Minibinder designs against a Puniceicoccaceae carrier domain-containing protein

The target is a carrier domain-containing protein from a Puniceicoccaceae bacterium.

Target sequence: MQIEEFIIQVEESLEGVPTGSIEPSTAFQELKEWDSLALLTLSDSIDIACGVLLKKNEIDSCLTVEALFELVKSKT

Starting binder sequence: NSEELEEELREMVEDYGEDFMKDLRKEGLSEEEIKEAGEDFMEEYDNLRAAFEALEEEEEEDEEELEVRINLRAMRIALKQVKKKIRARQ

All structures and effects on binding described here come from computed models of the complex, not from measurements.

The first design makes three replacements in the binder: Asp15 to Glu, Asp19 to Ala and Arg76 to Leu. Its complex with the target is predicted to be tighter than that of the starting binder. On the binder's first helix, the longer Glu15 rests against the target's Lys56, which Asp15 only grazed, while Ala19 gives up a salt bridge to that lysine. On the third helix, Leu76 loses the arginine's salt bridge to the target's Asp44 but still lies against Leu40 and Asp44 and adds Thr41. The binder's Leu79 also gains contact with the target's Leu40, and its Leu72 leaves the target's Leu53. Better nonpolar packing may outweigh the lost charge pairs, though no single replacement can be credited. All three are carried forward in the best design so far.

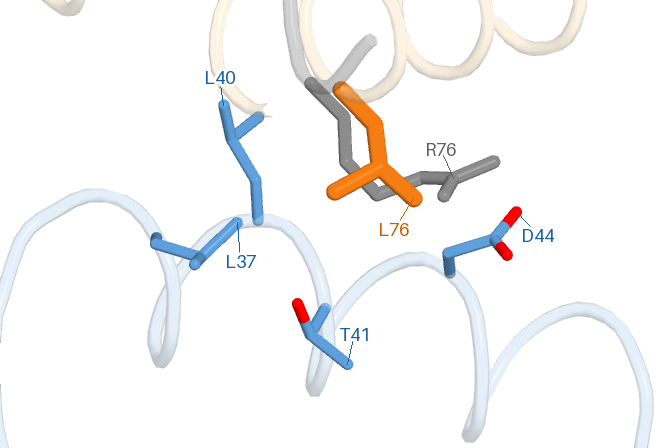
Arg76 to Leu beside the target's Leu37, Leu40, Thr41 and Asp44, with the old side chain in gray, the new one in orange and target residues in blue. Dashes in these pictures mark polar contacts in a single prediction; some don't hold up in repeat predictions, and the text doesn't count them.

Carrying Phe20 to Lys, the binder is predicted to be far weaker than the best design so far. Phe20, on the first helix, only brushes the target's Ser36, yet with lysine there the model finds no reliable placement for the binder. So slight a contact does not explain the loss. The ring may instead support the binder's own fold, which a charged side chain would do poorly. Phe20 stays.

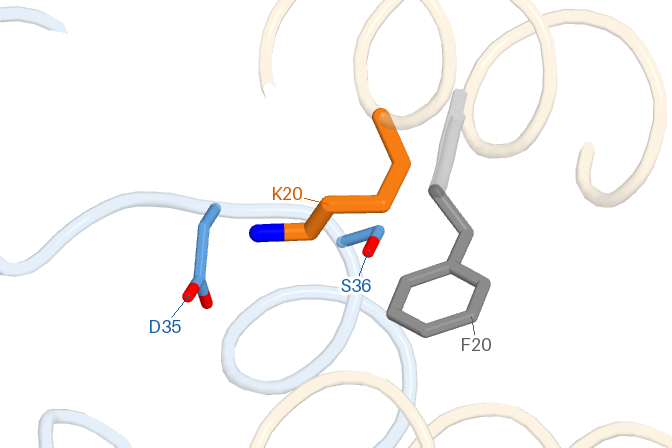
Phe20 to Lys near the target's Asp35 and Ser36, with the variant laid onto the earlier design's pose.

Once the binder's Leu76 is changed to Ile, the modelled interaction is badly undermined. Isoleucine keeps contact with the target's Leu40 and Asp44 but misses Thr41. The binder's Asp23 settles against the target's Ser36, but Leu79 comes off the target's Leu40, Lys83 comes off Leu37, and Arg87 loses a salt bridge to the target's own Glu15. Isoleucine is the same size as leucine but branches next to the backbone, which may shift how this part of the helix sits. Leucine is kept.

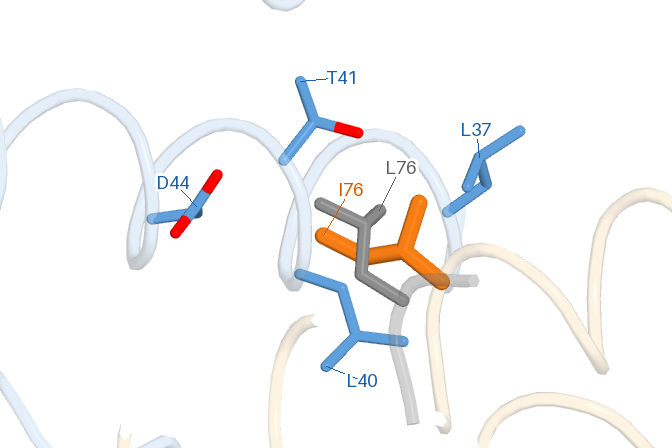
Leu76 to Ile with the target's Leu37, Leu40, Thr41 and Asp44.

As for Leu79 to Val, the binder is expected to end up binding better. This third-helix position lay against the target's Ser36, Leu37 and Leu40, and valine keeps the two leucines while letting go of the serine. The shorter side chain may fit the nonpolar patch without crowding its polar edge. Val79 is carried forward, making this the best design so far.

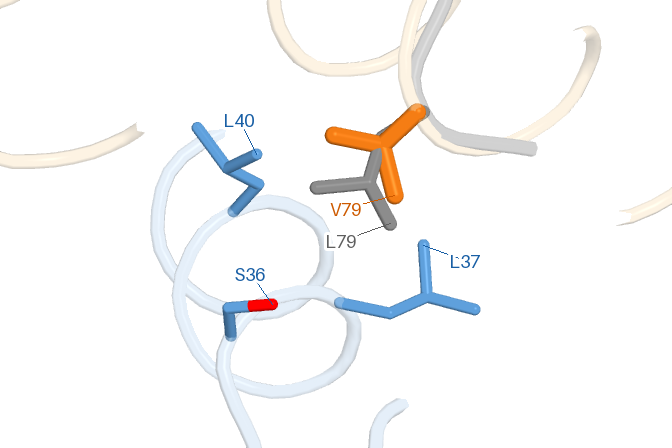
Leu79 to Val with the target's Ser36, Leu37 and Leu40.

Modelling suggests that with Arg69 to Glu the binder loses affinity for the target. Arg69, on the third helix, lies along the target's Asp47 and Leu53 and forms a salt bridge with the aspartate. Glutamate touches the same residues but puts a negative charge next to Asp47. Turning attraction into repulsion is the likely cost, and a new contact between the binder's Leu72 and the target's Ser43 does not make up for it. Arg69 is retained.

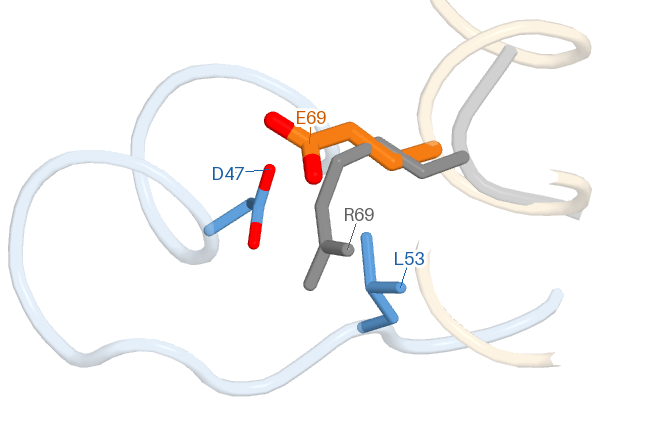
Arg69 to Glu with the target's Asp47 and Leu53.

Predicted binding after Ala19 to Gly, Asp23 to Glu and Leu76 to Val is much worse than that of the best design so far. Gly19 loses alanine's faint touch on the target's Ser36. Asp23 hydrogen-bonded to both the side chain and the backbone of Ser36, whereas Glu23 keeps only the side-chain bond and leans on Ser36 and Leu37. Val76, like isoleucine, misses the target's Thr41.

The binder's Tyr16 also leaves the target's Leu39 and Lys56 and moves its backbone hydrogen bond to Leu54, while the binder's Met12 and Leu72 pick up the target's Lys55 and Leu40, respectively. The first helix seems to sit differently, perhaps helped by glycine's flexibility, but the replacements cannot be judged separately. None is kept.

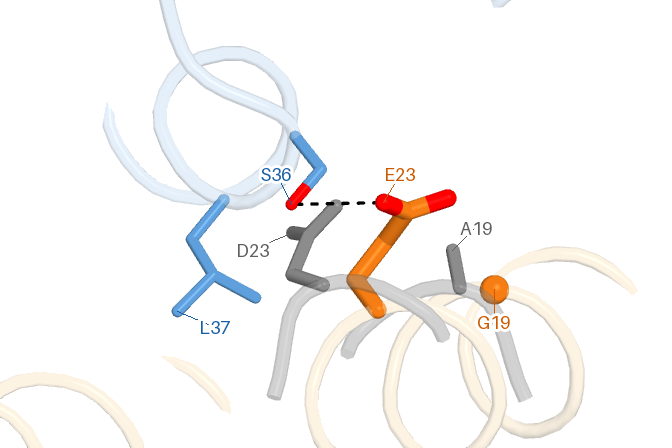
Asp23 to Glu and Ala19 to Gly near the target's Ser36 and Leu37, with the old binder laid onto the new pose.

The complex with a variant combining Phe20 to Leu, Asp23 to Ser and Leu76 to Phe is predicted to be far looser than with the best design so far. No dependable pose emerges, so the new contacts are unknown. The design alters two positions facing the target's Ser36 and puts a bulky ring where leucine met the target's Leu40, Thr41 and Asp44. Any of these could contribute, and all are dropped.

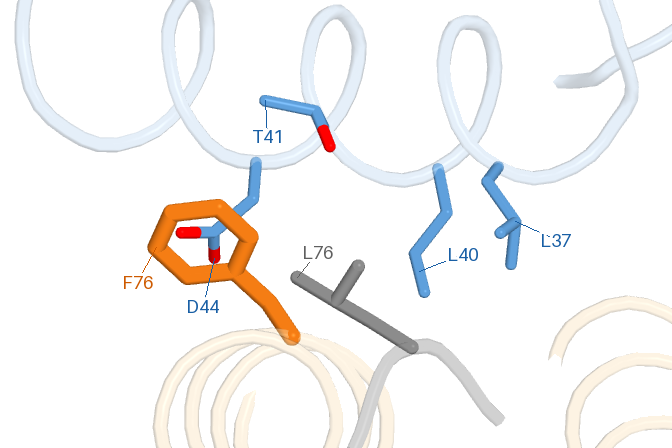
Leu76 to Phe with the target's Leu37, Leu40, Thr41 and Asp44.

With Asn1 to Ser, Leu72 to Arg and Val79 to Ile, the binder is probably weaker than the best design so far, according to the model. Position 1 makes no steady contact with the target in either form. Leu72, which in the best design so far again rests on the target's Leu53, gives way to an arginine that lies along Leu40, Ser43 and Asp44, hydrogen-bonds to Ser43 and pairs with Asp47. Ile79 keeps the target's Leu37 but loses Leu40. The binder's Val68 also leaves Leu53, and its Tyr16 loses the hydrogen bond to the target's Lys56 backbone. The new polar contacts apparently do not repay these losses, though the cause cannot be assigned to one replacement. The design is set aside.

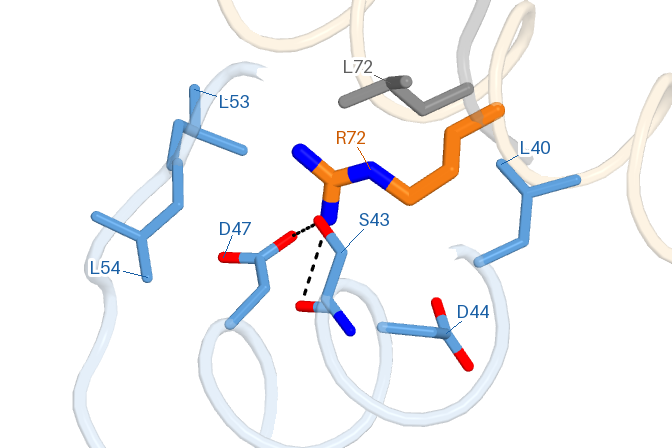
Leu72 to Arg with the target's Leu40, Ser43, Asp44, Asp47, Leu53 and Leu54.

When the binder's Leu72 is changed to Met, the computed interaction is weakened. Methionine only skims the target's Leu40, Ser43, Leu53 and Leu54, and the binder's Arg69 loses its contact with Leu53 too. As in the arginine design, a longer, more flexible side chain gives up the hold on Leu53, which suggests that leucine's compact shape matters here. Leu72 stays.

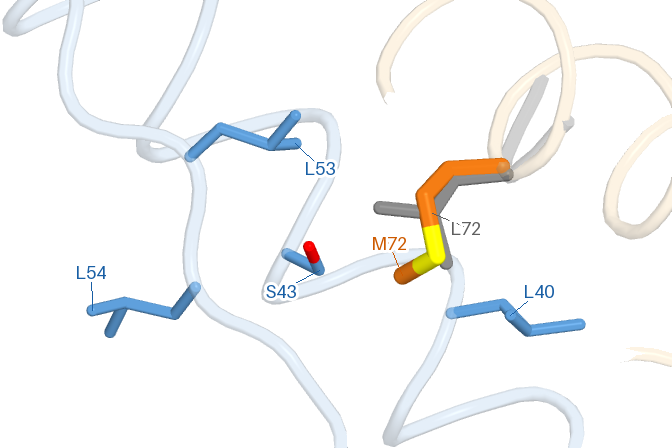
Leu72 to Met with the target's Leu40, Ser43, Leu53 and Leu54.

With Lys80 to Met, the binder is expected to bind about as well as before. Lys80, on the third helix, lies against the target's Leu37, and methionine only just reaches it. Neither the charge nor this contact seems decisive. With no gain, the best design so far keeps its lysine.

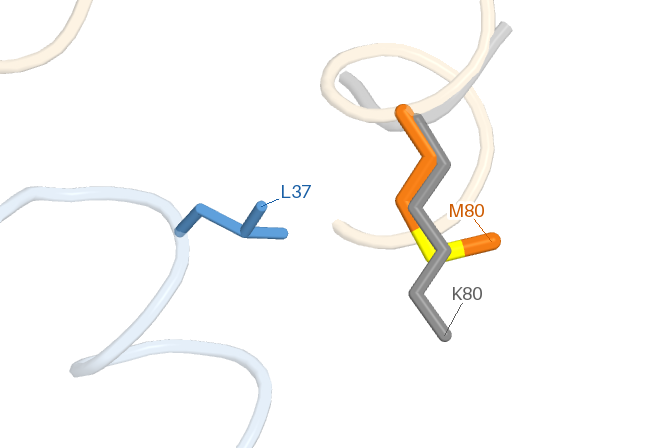
Lys80 to Met with the target's Leu37.

The model suggests that upon Glu15 to Arg the binder loses much of its affinity. In the best design so far, the binder's Glu15 rests against the target's Lys56 and forms a salt bridge with it. The arginine variant has no trustworthy pose, plausibly because a positive charge now faces the lysine. Glu15 is retained.

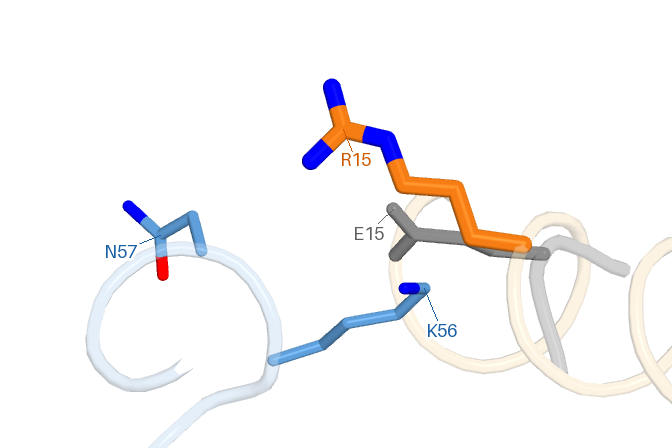
Glu15 to Arg with the target's Lys56 and Asn57.

Binding after Leu76 to Phe, this time made alone, is computed to be far worse than that of the best design so far. The ring keeps leucine's contacts with the target's Leu40, Thr41 and Asp44 and adds Leu37, and the binder's Asp23 moves against the target's Ser36. These contacts do not explain the drop. Taken with the isoleucine result, it suggests that the site is particular about shape, and that touching more of the target need not mean fitting it better. Leu76 stays.

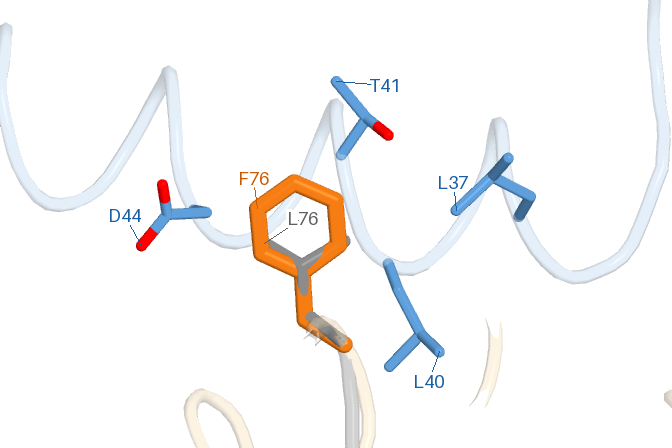
Leu76 to Phe, made alone, with the target's Leu37, Leu40, Thr41 and Asp44.

The target's complex with a variant carrying Glu15 to Met, Ala19 to Arg and Leu72 to Tyr is predicted to be much looser than with the best design so far. The model cannot place this binder with confidence. Met15 cannot form the salt bridge to the target's Lys56, Arg19 brings a positive charge near that lysine, and Tyr72 is bulkier than the leucine that sat on the target's Leu53. Each is a plausible cause, and none is carried forward.

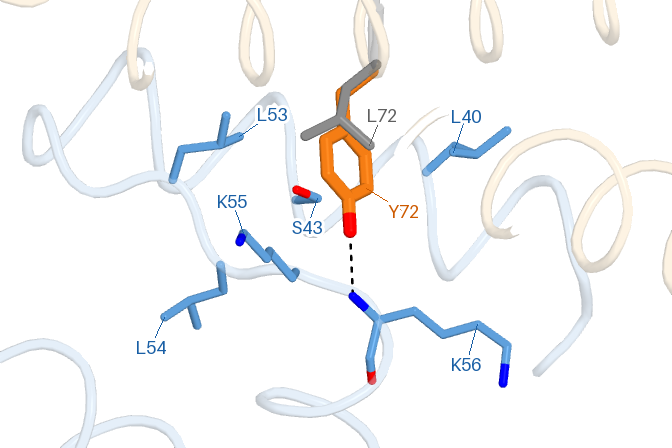
Leu72 to Tyr with the target's Leu40, Ser43, Leu53, Leu54, Lys55 and Lys56.

Carrying Asp23 to Asn, the binder is expected to be far weaker than the best design so far. Asp23 sits close to the target's Asp35, so removing its charge might look helpful, yet the variant settles into no convincing pose. Aspartate hydrogen-bonds to the side chain and backbone of the target's Ser36, at the start of a helix, where exposed backbone NH groups favor a negative partner. The neutral amide is probably a poorer acceptor, and the longer glutamate tried earlier missed the backbone. Asp23 is kept.

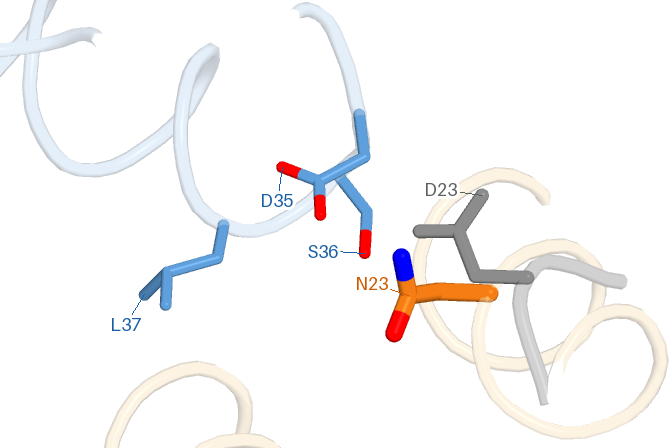
Asp23 to Asn near the target's Asp35, Ser36 and Leu37, with the variant laid onto the earlier design's pose.

Once the binder's Tyr16 is changed to Arg, the predicted interaction is severely undermined. Tyrosine lies against the target's Leu39, Leu40 and Lys56 and hydrogen-bonds to the Lys56 backbone. With arginine, no reliable arrangement of the complex is found. A flexible, positive side chain is likely a poor substitute for a ring between leucines and a lysine. Tyr16 stays.

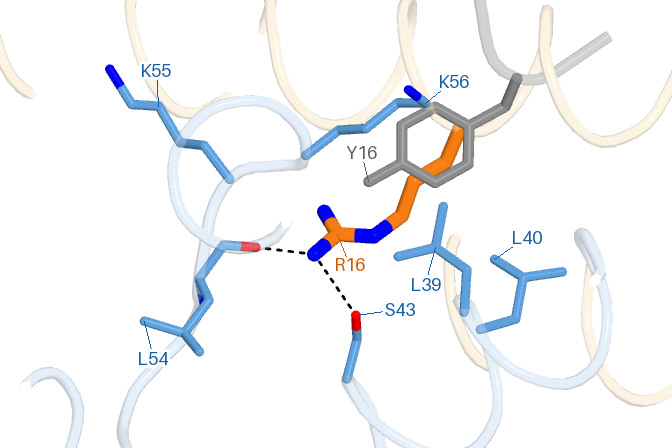
Tyr16 to Arg with the target's Leu39, Leu40, Ser43, Leu54, Lys55 and Lys56.

As for Glu65 to Val, Arg69 to Tyr and Arg73 to Tyr together, the binder ends up binding much worse in the model, which gives it no credible pose. Glu65 only grazed the target's Leu53, but Arg69 and Arg73 formed salt bridges with the target's Asp47 and Asp44, respectively. Losing both charges opposite this acidic stretch is the likeliest reason, although the replacements are not separated here. None is adopted.

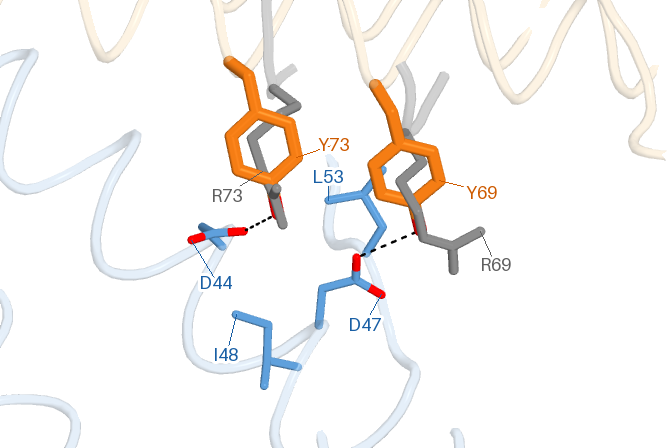
Arg69 to Tyr and Arg73 to Tyr with the target's Asp44, Asp47, Ile48 and Leu53.

The best design overall differs from the start by Asp15 to Glu, Asp19 to Ala, Arg76 to Leu and Leu79 to Val. It is predicted to bind better than the starting binder, and its interface is modelled with confidence.

Final binder sequence: NSEELEEELREMVEEYGEAFMKDLRKEGLSEEEIKEAGEDFMEEYDNLRAAFEALEEEEEEDEEELEVRINLRAMLIAVKQVKKKIRARQ

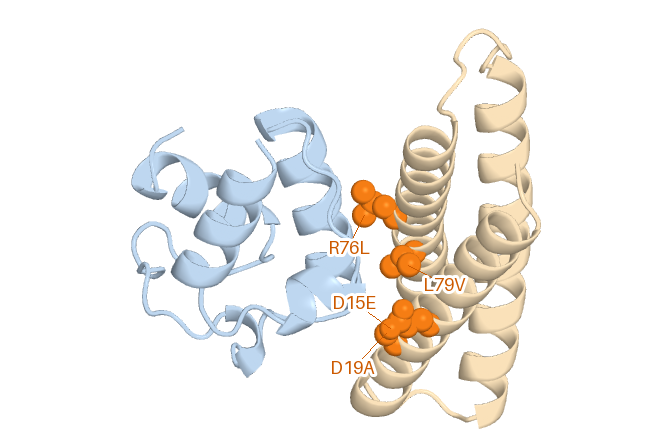
The whole final complex, with the target in pale blue, the binder in pale orange and the side chains that differ from the start as orange spheres.

The predictions favor a binder that covers the target's Leu37, Leu39, Leu40 and Leu53 with closely fitted side chains. That means leucine at binder positions 72 and 76, a small valine at 79 and a tyrosine at 16 that also hydrogen-bonds to the target's backbone. The binder's Val68 and Met75 add to this packing but were never varied. Around it, the models favor glutamate at 15 for the target's Lys56, aspartate at 23 for Ser36, and arginines at 69 and 73 for Asp47 and Asp44, with the evidence for 73 coming only from a combined design. Phe20 appears worth keeping despite its slight contact, while position 80 accepts lysine or methionine. The predictions argue against a positive charge at 15, 16 or 20, a negative one at 69, a neutral residue at 23, longer side chains at 72, and either a ring or a branch next to the backbone at 76.